# Minibinder variants against a DUF2283 domain-containing protein

Target, a DUF2283 domain-containing protein from Alphaproteobacteria: MIEFAGKSYEATIGSDLQRDGMYLELADQDQRVVGEIFFSDVDGKMTVTLFQPEVPLEMIEWMIATARVRLPPADTTPG

Starting minibinder, 75 residues: NPNEPRRTTRVVVPVDPARYHAFASANKEALAKYPGIELTKGERDGDRVTFFLSFLASIDPEYVEDAARELAAQQ

Folding the sequences together gives this model.
């Protein structure tokens, strides 16, 4: 549970196994997704998708900072 | 039917946090023996992952249970 501009959000991180990548996803109190950052295994690029016409700036800042730390693969297959 | 309703179920399994994404990707391959069941995502929560299985609502529940056990056994 994370707050931005007085509103609460749920953040989740996981693997998207249909698109082959990792995501950071924020949902509002009604469990509606408001934003996503996706890291693609295929090309190593990150993309941002917003599902609301207006979101708190703090939310965007937090998502970018978190995605940069958490989404690139940490598992480099240590041998 | 491409428009037939789908259902989702959840399977929680332990994971080495350092290998989370590779583990999730390997389990996608392990479900190849269960046509009709898709492993759509693995949501991380500390040392556990929640896998989401998507399948047609008409699919046999026991078939789904077997696929879920396959994921739980992949340790």
């Amino acid at each position: 549970m994370i707050e931005f501009a007085g509103k609460s959000y749920e953040a989740t991180i996981g693997s998207d196994l249909q698109r082959d990548g990792m995501y950071l996803e924020l949902a509002d109190q009604d469990q509606r997704v408001v934003g996503e950052i996706f890291f693609s295994d295929v090309d190593g690029k990150m993309t941002v998708t917003l599902f609301q016409p207006e979101v708190p700036l703090e939310m965007i800042e937090w998502m970018i900072a978190t995605a940069r730390v958490r989404l690139p693969p940490a598992d480099t297959t240590p041998g | 039917n491409p428009n037939e309703p789908r259902r989702t179920t959840r399977v929680v399994v332990p994971v080495d946090p350092a290998r989370y994404h590779a583990f999730a990707s390997a389990n996608k391959e392990a479900l190849a023996k269960y046509p009709g069941i898709e492993l759509t995502k693995g949501e991380r929560d500390g040392d556990r992952v929640t896998f989401f299985l998507s399948f047609l609502a008409s699919i046999d529940p026991e078939y789904v249970e077997d696929a879920a056990r396959e994921l739980a056994a992949q340790q």

The site centred on a target strand, Thr12 to Asp16, and the following loop residue, Leu17. The binder's second strand paired with this stretch through backbone hydrogen bonds from Thr40, Gly42 and Arg44, while its first helix lay against target Ser15, Leu17, Met22 and Asp41.

Every structure and binding verdict here came from computation, and none was measured. Each candidate was built on and compared with the reference, the best design so far, and only replacements that improved on it were carried forward. Residues belong to the binder unless marked as the target's.

## His21 to Gln

Checked in silico, His21 to Gln looked like a downgrade. From the first helix, histidine had hydrogen-bonded to target Ser15 and Asp41 and rested against target Gly21 and Met22. The glutamine candidate could not be placed reliably, suggesting that a flexible amide was a poor substitute for the ring.

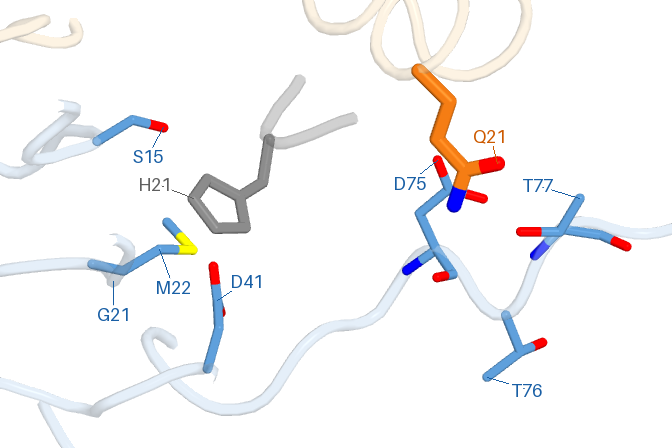
His21 (gray) to Gln (orange), overlaid on the reference pose, with target residues in blue, including Ser15, Gly21, Met22 and Asp41. Throughout, dashed lines are the polar contacts of just the one model drawn; the text follows the consensus of the predictions, so the two can differ.

## Phe51 to Gln

The binder bearing Phe51 to Gln underperformed the reference in prediction. Phe51, on the third strand, had no consistent target contact, yet its replacement left the binding mode uncertain. The ring may have supported the binder's own fold.

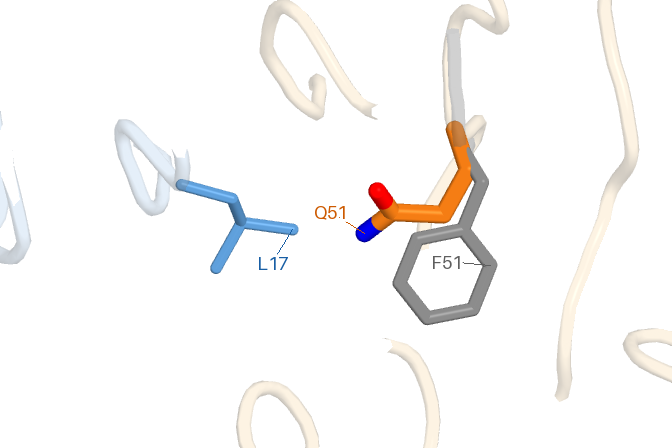
Phe51 to Gln, overlaid on the reference pose, with target Leu17.

## Ser25 to Leu

With Ser25 to Leu, recognition of the target was predicted to improve greatly. Serine, on the first helix, had grazed target Leu17, and leucine only brushed target Leu17, Asp20 and Asp41. These contacts hardly explained the gain, though leucine's preference for helices may have contributed. This candidate became the reference.

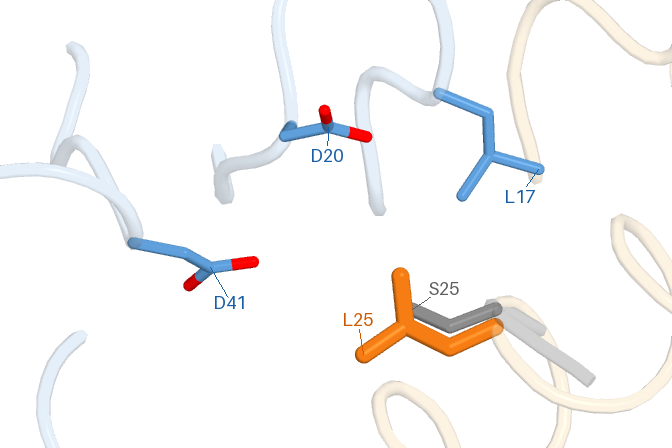
Ser25 to Leu, with target Leu17, Asp20 and Asp41.

## Glu38 to Gln and Arg44 to Leu

Given Glu38 to Gln and Arg44 to Leu, both on the second strand, predicted binding rose. Leu44 kept the backbone bond to target Ile13 while removing a positive charge near target Arg70. Position 38 loosened against target Gln18, and Leu25 settled onto target Leu17. Relief of charge repulsion was a plausible cause, but neither replacement was tested alone. Both entered the reference.

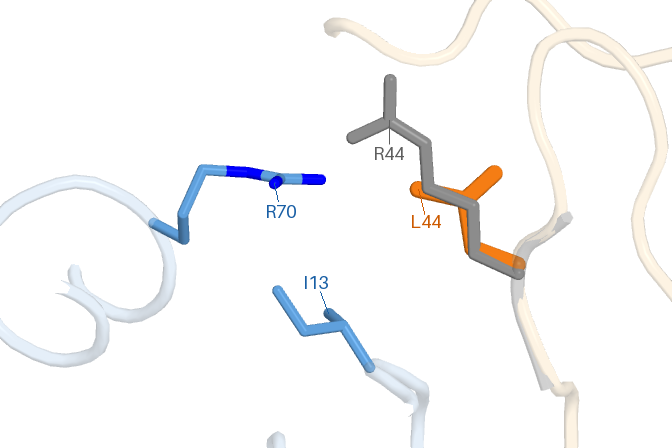
Arg44 to Leu, with target Ile13 and Arg70.

## Lys41 to Glu and Glu43 to Phe

The computed affinity with Lys41 to Glu and Glu43 to Phe came out behind the reference. Both strand positions kept their partners, target Tyr23 and Thr12 respectively, and Glu41 added a hydrogen bond to that tyrosine. Leu25, however, lost its packing against target Leu17. Neither replacement could be blamed individually.

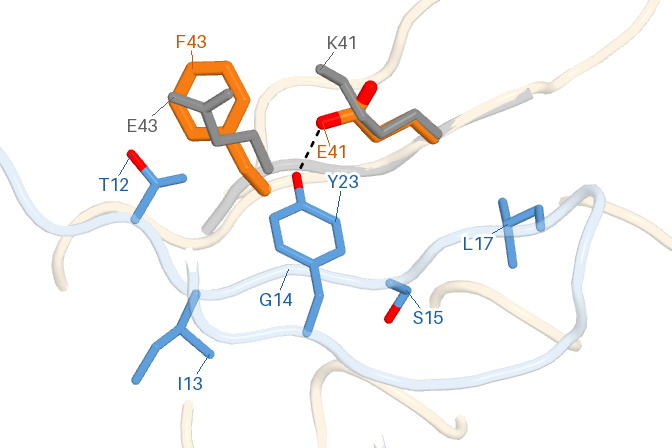
Lys41 to Glu and Glu43 to Phe, with target Thr12 and Tyr23.

## His21 to Tyr and Thr40 to Val

In silico, His21 to Tyr with Thr40 to Val looked like a step down. Tyr21 hydrogen-bonded to target Asp41 and the Gly21 backbone, while Tyr20 took over bonding to target Ser15. Val40 preserved the backbone pairing but lost contact with target Gln18. Leu25 and Lys41 also lost their packing against the target.

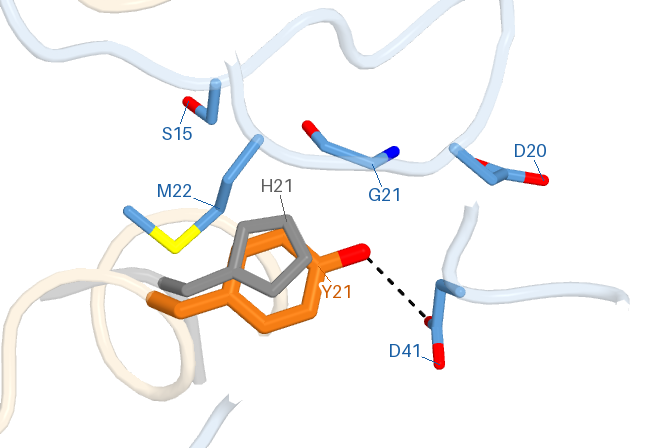
His21 to Tyr, with target Ser15, Gly21, Met22 and Asp41.

## His21 to Phe

The binder bearing His21 to Phe fell far short of the reference in the model. No dependable bound arrangement emerged. Phenylalanine offered a ring without polar atoms, so it could not reproduce histidine's hydrogen bonds to target Ser15 and Asp41.

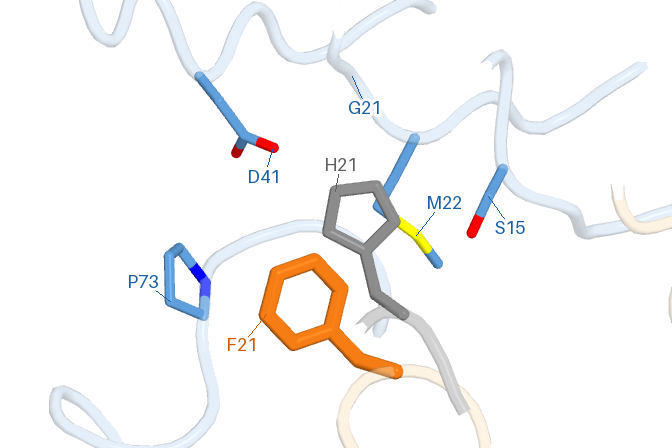
His21 to Phe, with target Ser15, Met22 and Asp41.

## Lys41 to His and Glu43 to Phe

With Lys41 to His and Glu43 to Phe, recognition was expected to deteriorate sharply. His41 only skimmed target Tyr23 and Ser15 to Leu17, Phe43 still met target Thr12, and Leu25 slipped off target Leu17. Since the earlier Phe43 candidate had suffered less, histidine appeared to suit position 41 worse than glutamate.

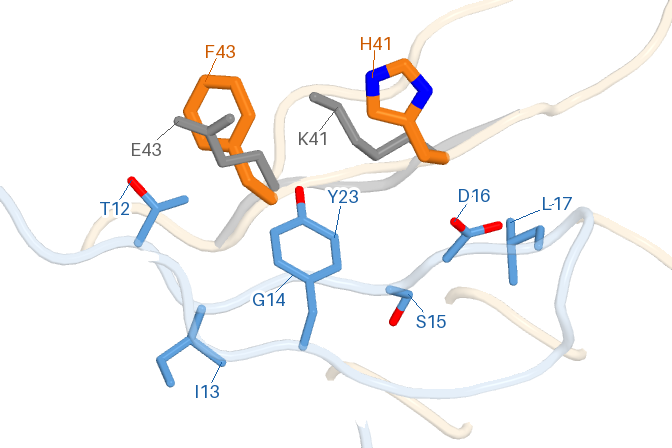
Lys41 to His and Glu43 to Phe, with target Thr12 to Leu17 and Tyr23.

## Lys28 to Met

Given Lys28 to Met, modelled binding dropped. This helix lysine had lain against target Leu17, hydrogen-bonded to its backbone and formed a salt bridge with target Asp20. Methionine retained only the packing. Elsewhere, Leu44 gained contact with target Ile13, while Leu25 loosened from target Leu17.

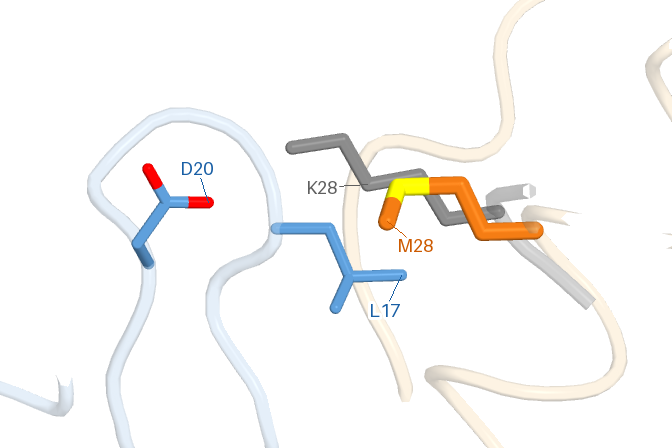
Lys28 to Met, with target Leu17 and Asp20.

## Lys28 to Tyr

The predicted affinity of the Lys28 to Tyr candidate trailed the reference. Like methionine, tyrosine covered target Leu17 without the hydrogen bond or salt bridge. Together, the two results suggested that lysine's charged tip mattered.

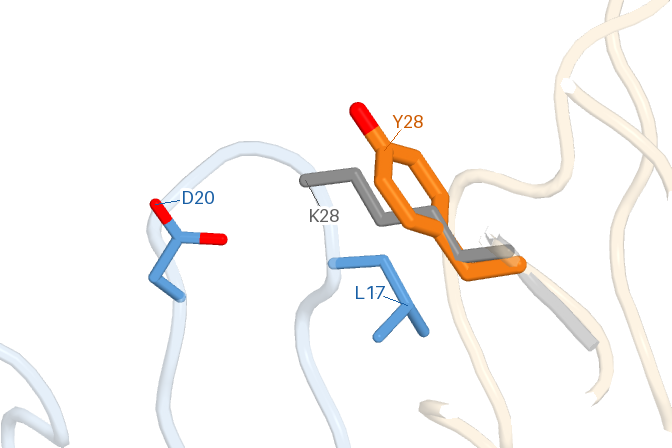
Lys28 to Tyr, with target Leu17 and Asp20.

## Glu43 to Ser

Checked in silico, Glu43 to Ser looked like a major downgrade. The shorter side chain exchanged packing against target Thr12 for a hydrogen bond to target Tyr23. Tyr20 gained bonds to target Ser15, but His21, Leu25 and Lys41 lost packing against target Ser15, Leu17 and Tyr23 respectively. Those losses may have outweighed the new bonds.

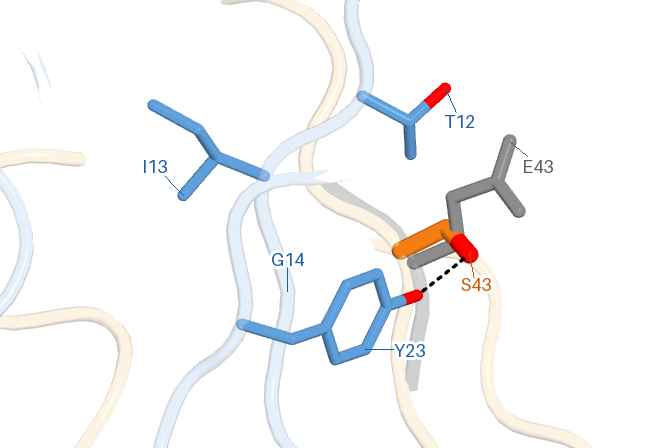
Glu43 to Ser, with target Thr12 and Tyr23.

## Glu43 to Pro

The binder bearing Glu43 to Pro was predicted to underperform the reference by a wide margin. Glutamate had rested on target Thr12, whereas this candidate found no convincing placement. Proline, with its constrained backbone and missing amide hydrogen, probably distorted the pairing strand.

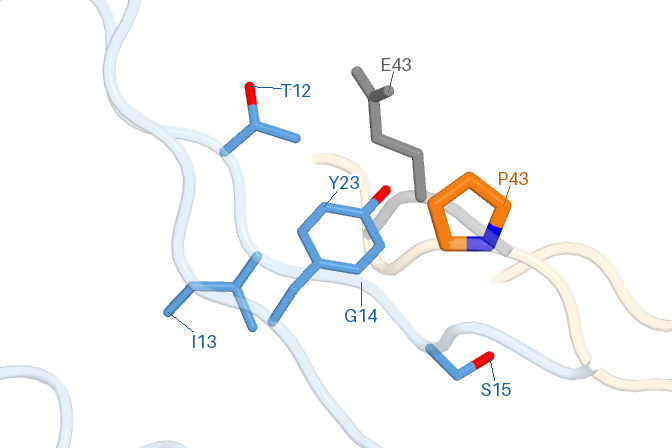
Glu43 to Pro, with target Thr12 to Ser15 and Tyr23.

## Tyr20 to Thr and Glu43 to Tyr

With Tyr20 to Thr and Glu43 to Tyr, computed recognition deteriorated greatly. From the helix, Tyr20 had covered target Ile13, Gly14 and Met22 and bonded to that glycine's backbone, while threonine scarcely reached target Ser15. Tyr43 made only glancing contacts around target Thr12. Both positions lost contact, so their shares remained unresolved.

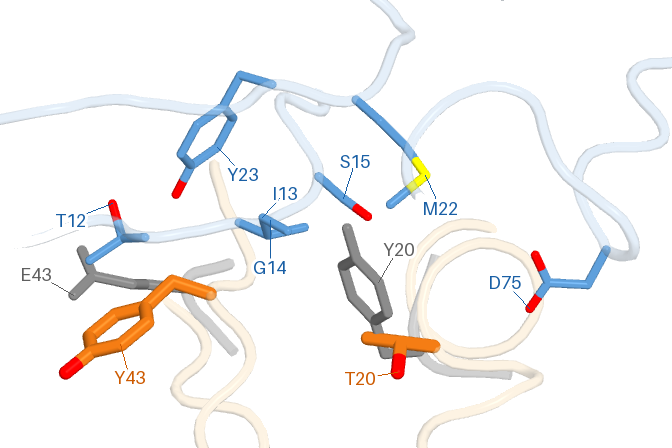
Tyr20 to Thr and Glu43 to Tyr, with target Thr12 to Ser15, Met22 and Tyr23.

## His21 to Tyr

Given His21 to Tyr alone, predicted binding dropped steeply. Tyrosine again bonded to target Gly21 and Asp41 and now reached target Pro73, but ceded the bond with target Ser15 to Tyr20. Leu25 and Lys41 again lost their packing. The larger ring seemed to unsettle the interface even without Val40.

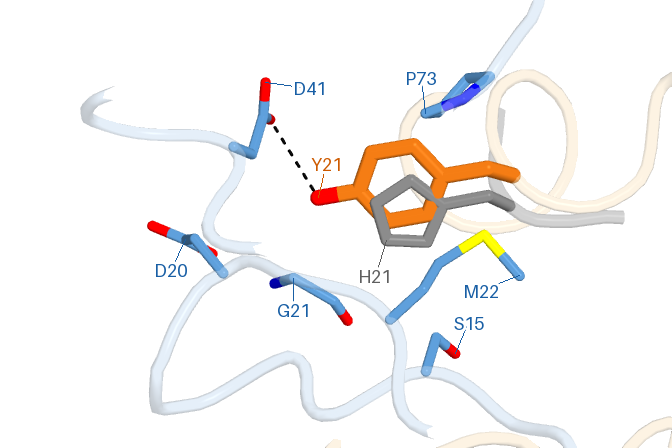
His21 to Tyr, with target Ser15, Gly21, Asp41 and Pro73.

## Tyr20 to Gln

The computed affinity of the Tyr20 to Gln candidate came out ahead of the reference. Glutamine traded the ring's contacts with target Ile13, Gly14 and Met22 for a hydrogen bond to target Ser15, and Glu43 gained one to target Tyr23. A polar side chain with enough reach apparently served better than aromatic bulk. This candidate became the reference.

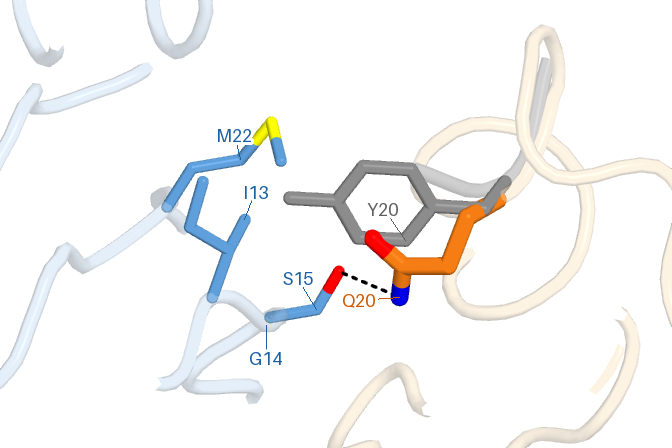
Tyr20 to Gln, with target Ile13, Gly14, Ser15 and Met22.

## His21 to Asn and Lys41 to Ser

In silico, His21 to Asn with Lys41 to Ser looked like a large downgrade. Asn21 kept the hydrogen bonds to target Ser15 and Asp41 but packed only against target Met22. Ser41 no longer reached target Tyr23, and Glu43 lost its bond there. Either shortened side chain could have been responsible.

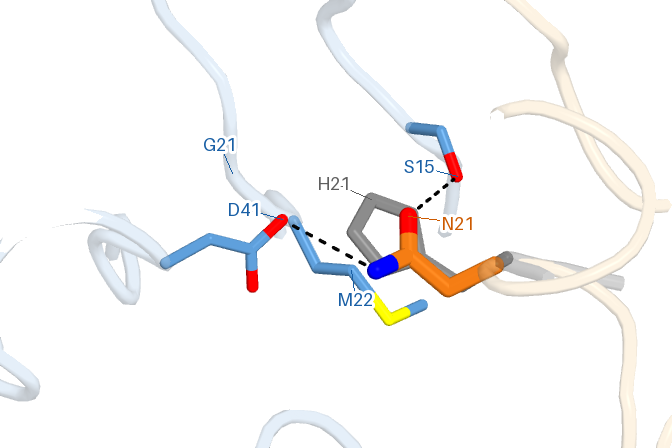
His21 to Asn, with target Ser15, Gly21, Met22 and Asp41.

## Lys41 to Pro

The binder bearing Lys41 to Pro performed far below the reference in prediction. Lysine had leaned on target Tyr23, but with proline no reliable complex was obtained. Sitting between Thr40 and Gly42, proline likely disrupted their backbone pairing with the target.

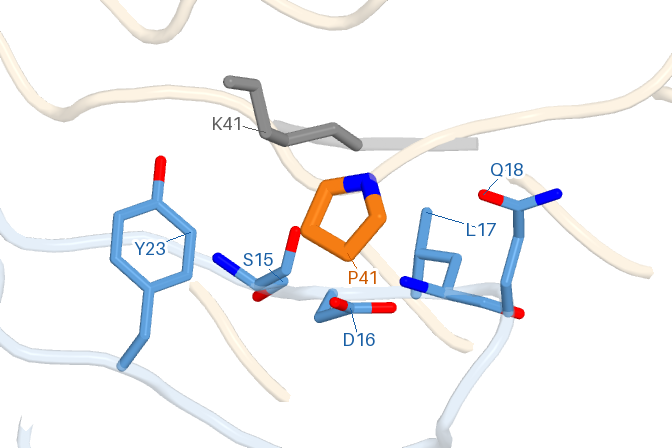
Lys41 to Pro, overlaid on the reference pose, with target Ser15 to Gln18 and Tyr23.

## Gln38 to Tyr

With Gln38 to Tyr, recognition was predicted to deteriorate. Glutamine had lightly touched target Gln18, and tyrosine held no lasting contact. So small a difference did not clearly explain the result.

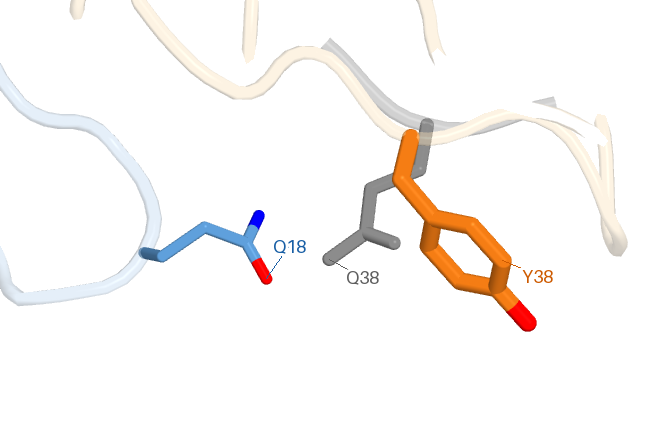
Gln38 to Tyr, with target Gln18.

## The best design and what the target wants

The best design carried Tyr20 to Gln, Ser25 to Leu, Glu38 to Gln and Arg44 to Leu. It ranked far above the start, with a confidently predicted interface.

Final sequence: NPNEPRRTTRVVVPVDPARQHAFALANKEALAKYPGIQLTKGELDGDRVTFFLSFLASIDPEYVEDAARELAAQQ

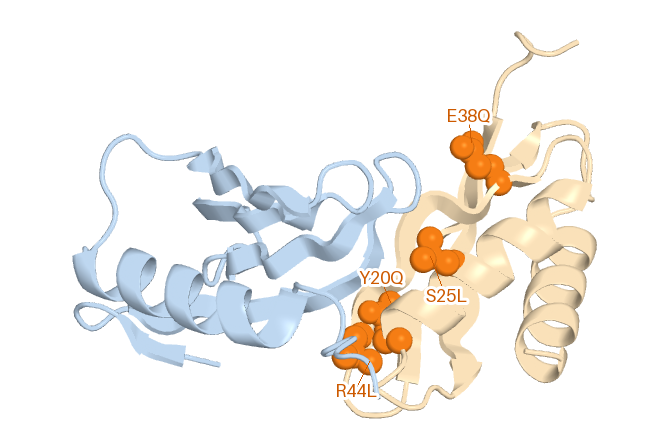
The final complex, with the target pale blue, the binder pale orange and side chains that differ from the start as orange spheres.

On the helix, the predictions favored histidine at 21, whose compact polar ring combined packing with hydrogen bonds to target Ser15 and Asp41. They also favored lysine at 28, linking target Leu17 and Asp20, glutamine at 20, reaching target Ser15, and leucine at 25, despite its sparse contacts.

On the strand, they favored intact backbone pairing through positions 40, 42 and 44, with the long side chains of Lys41 and Glu43 against target Tyr23 and Thr12. Uncharged Gln38 and Leu44 were preferred as a pair.

They disfavored proline in this strand, larger rings or amides at 21, uncharged replacements at 28, serine at 43, a polar substitute for Phe51 and, more tentatively, positive charge beside target Arg70.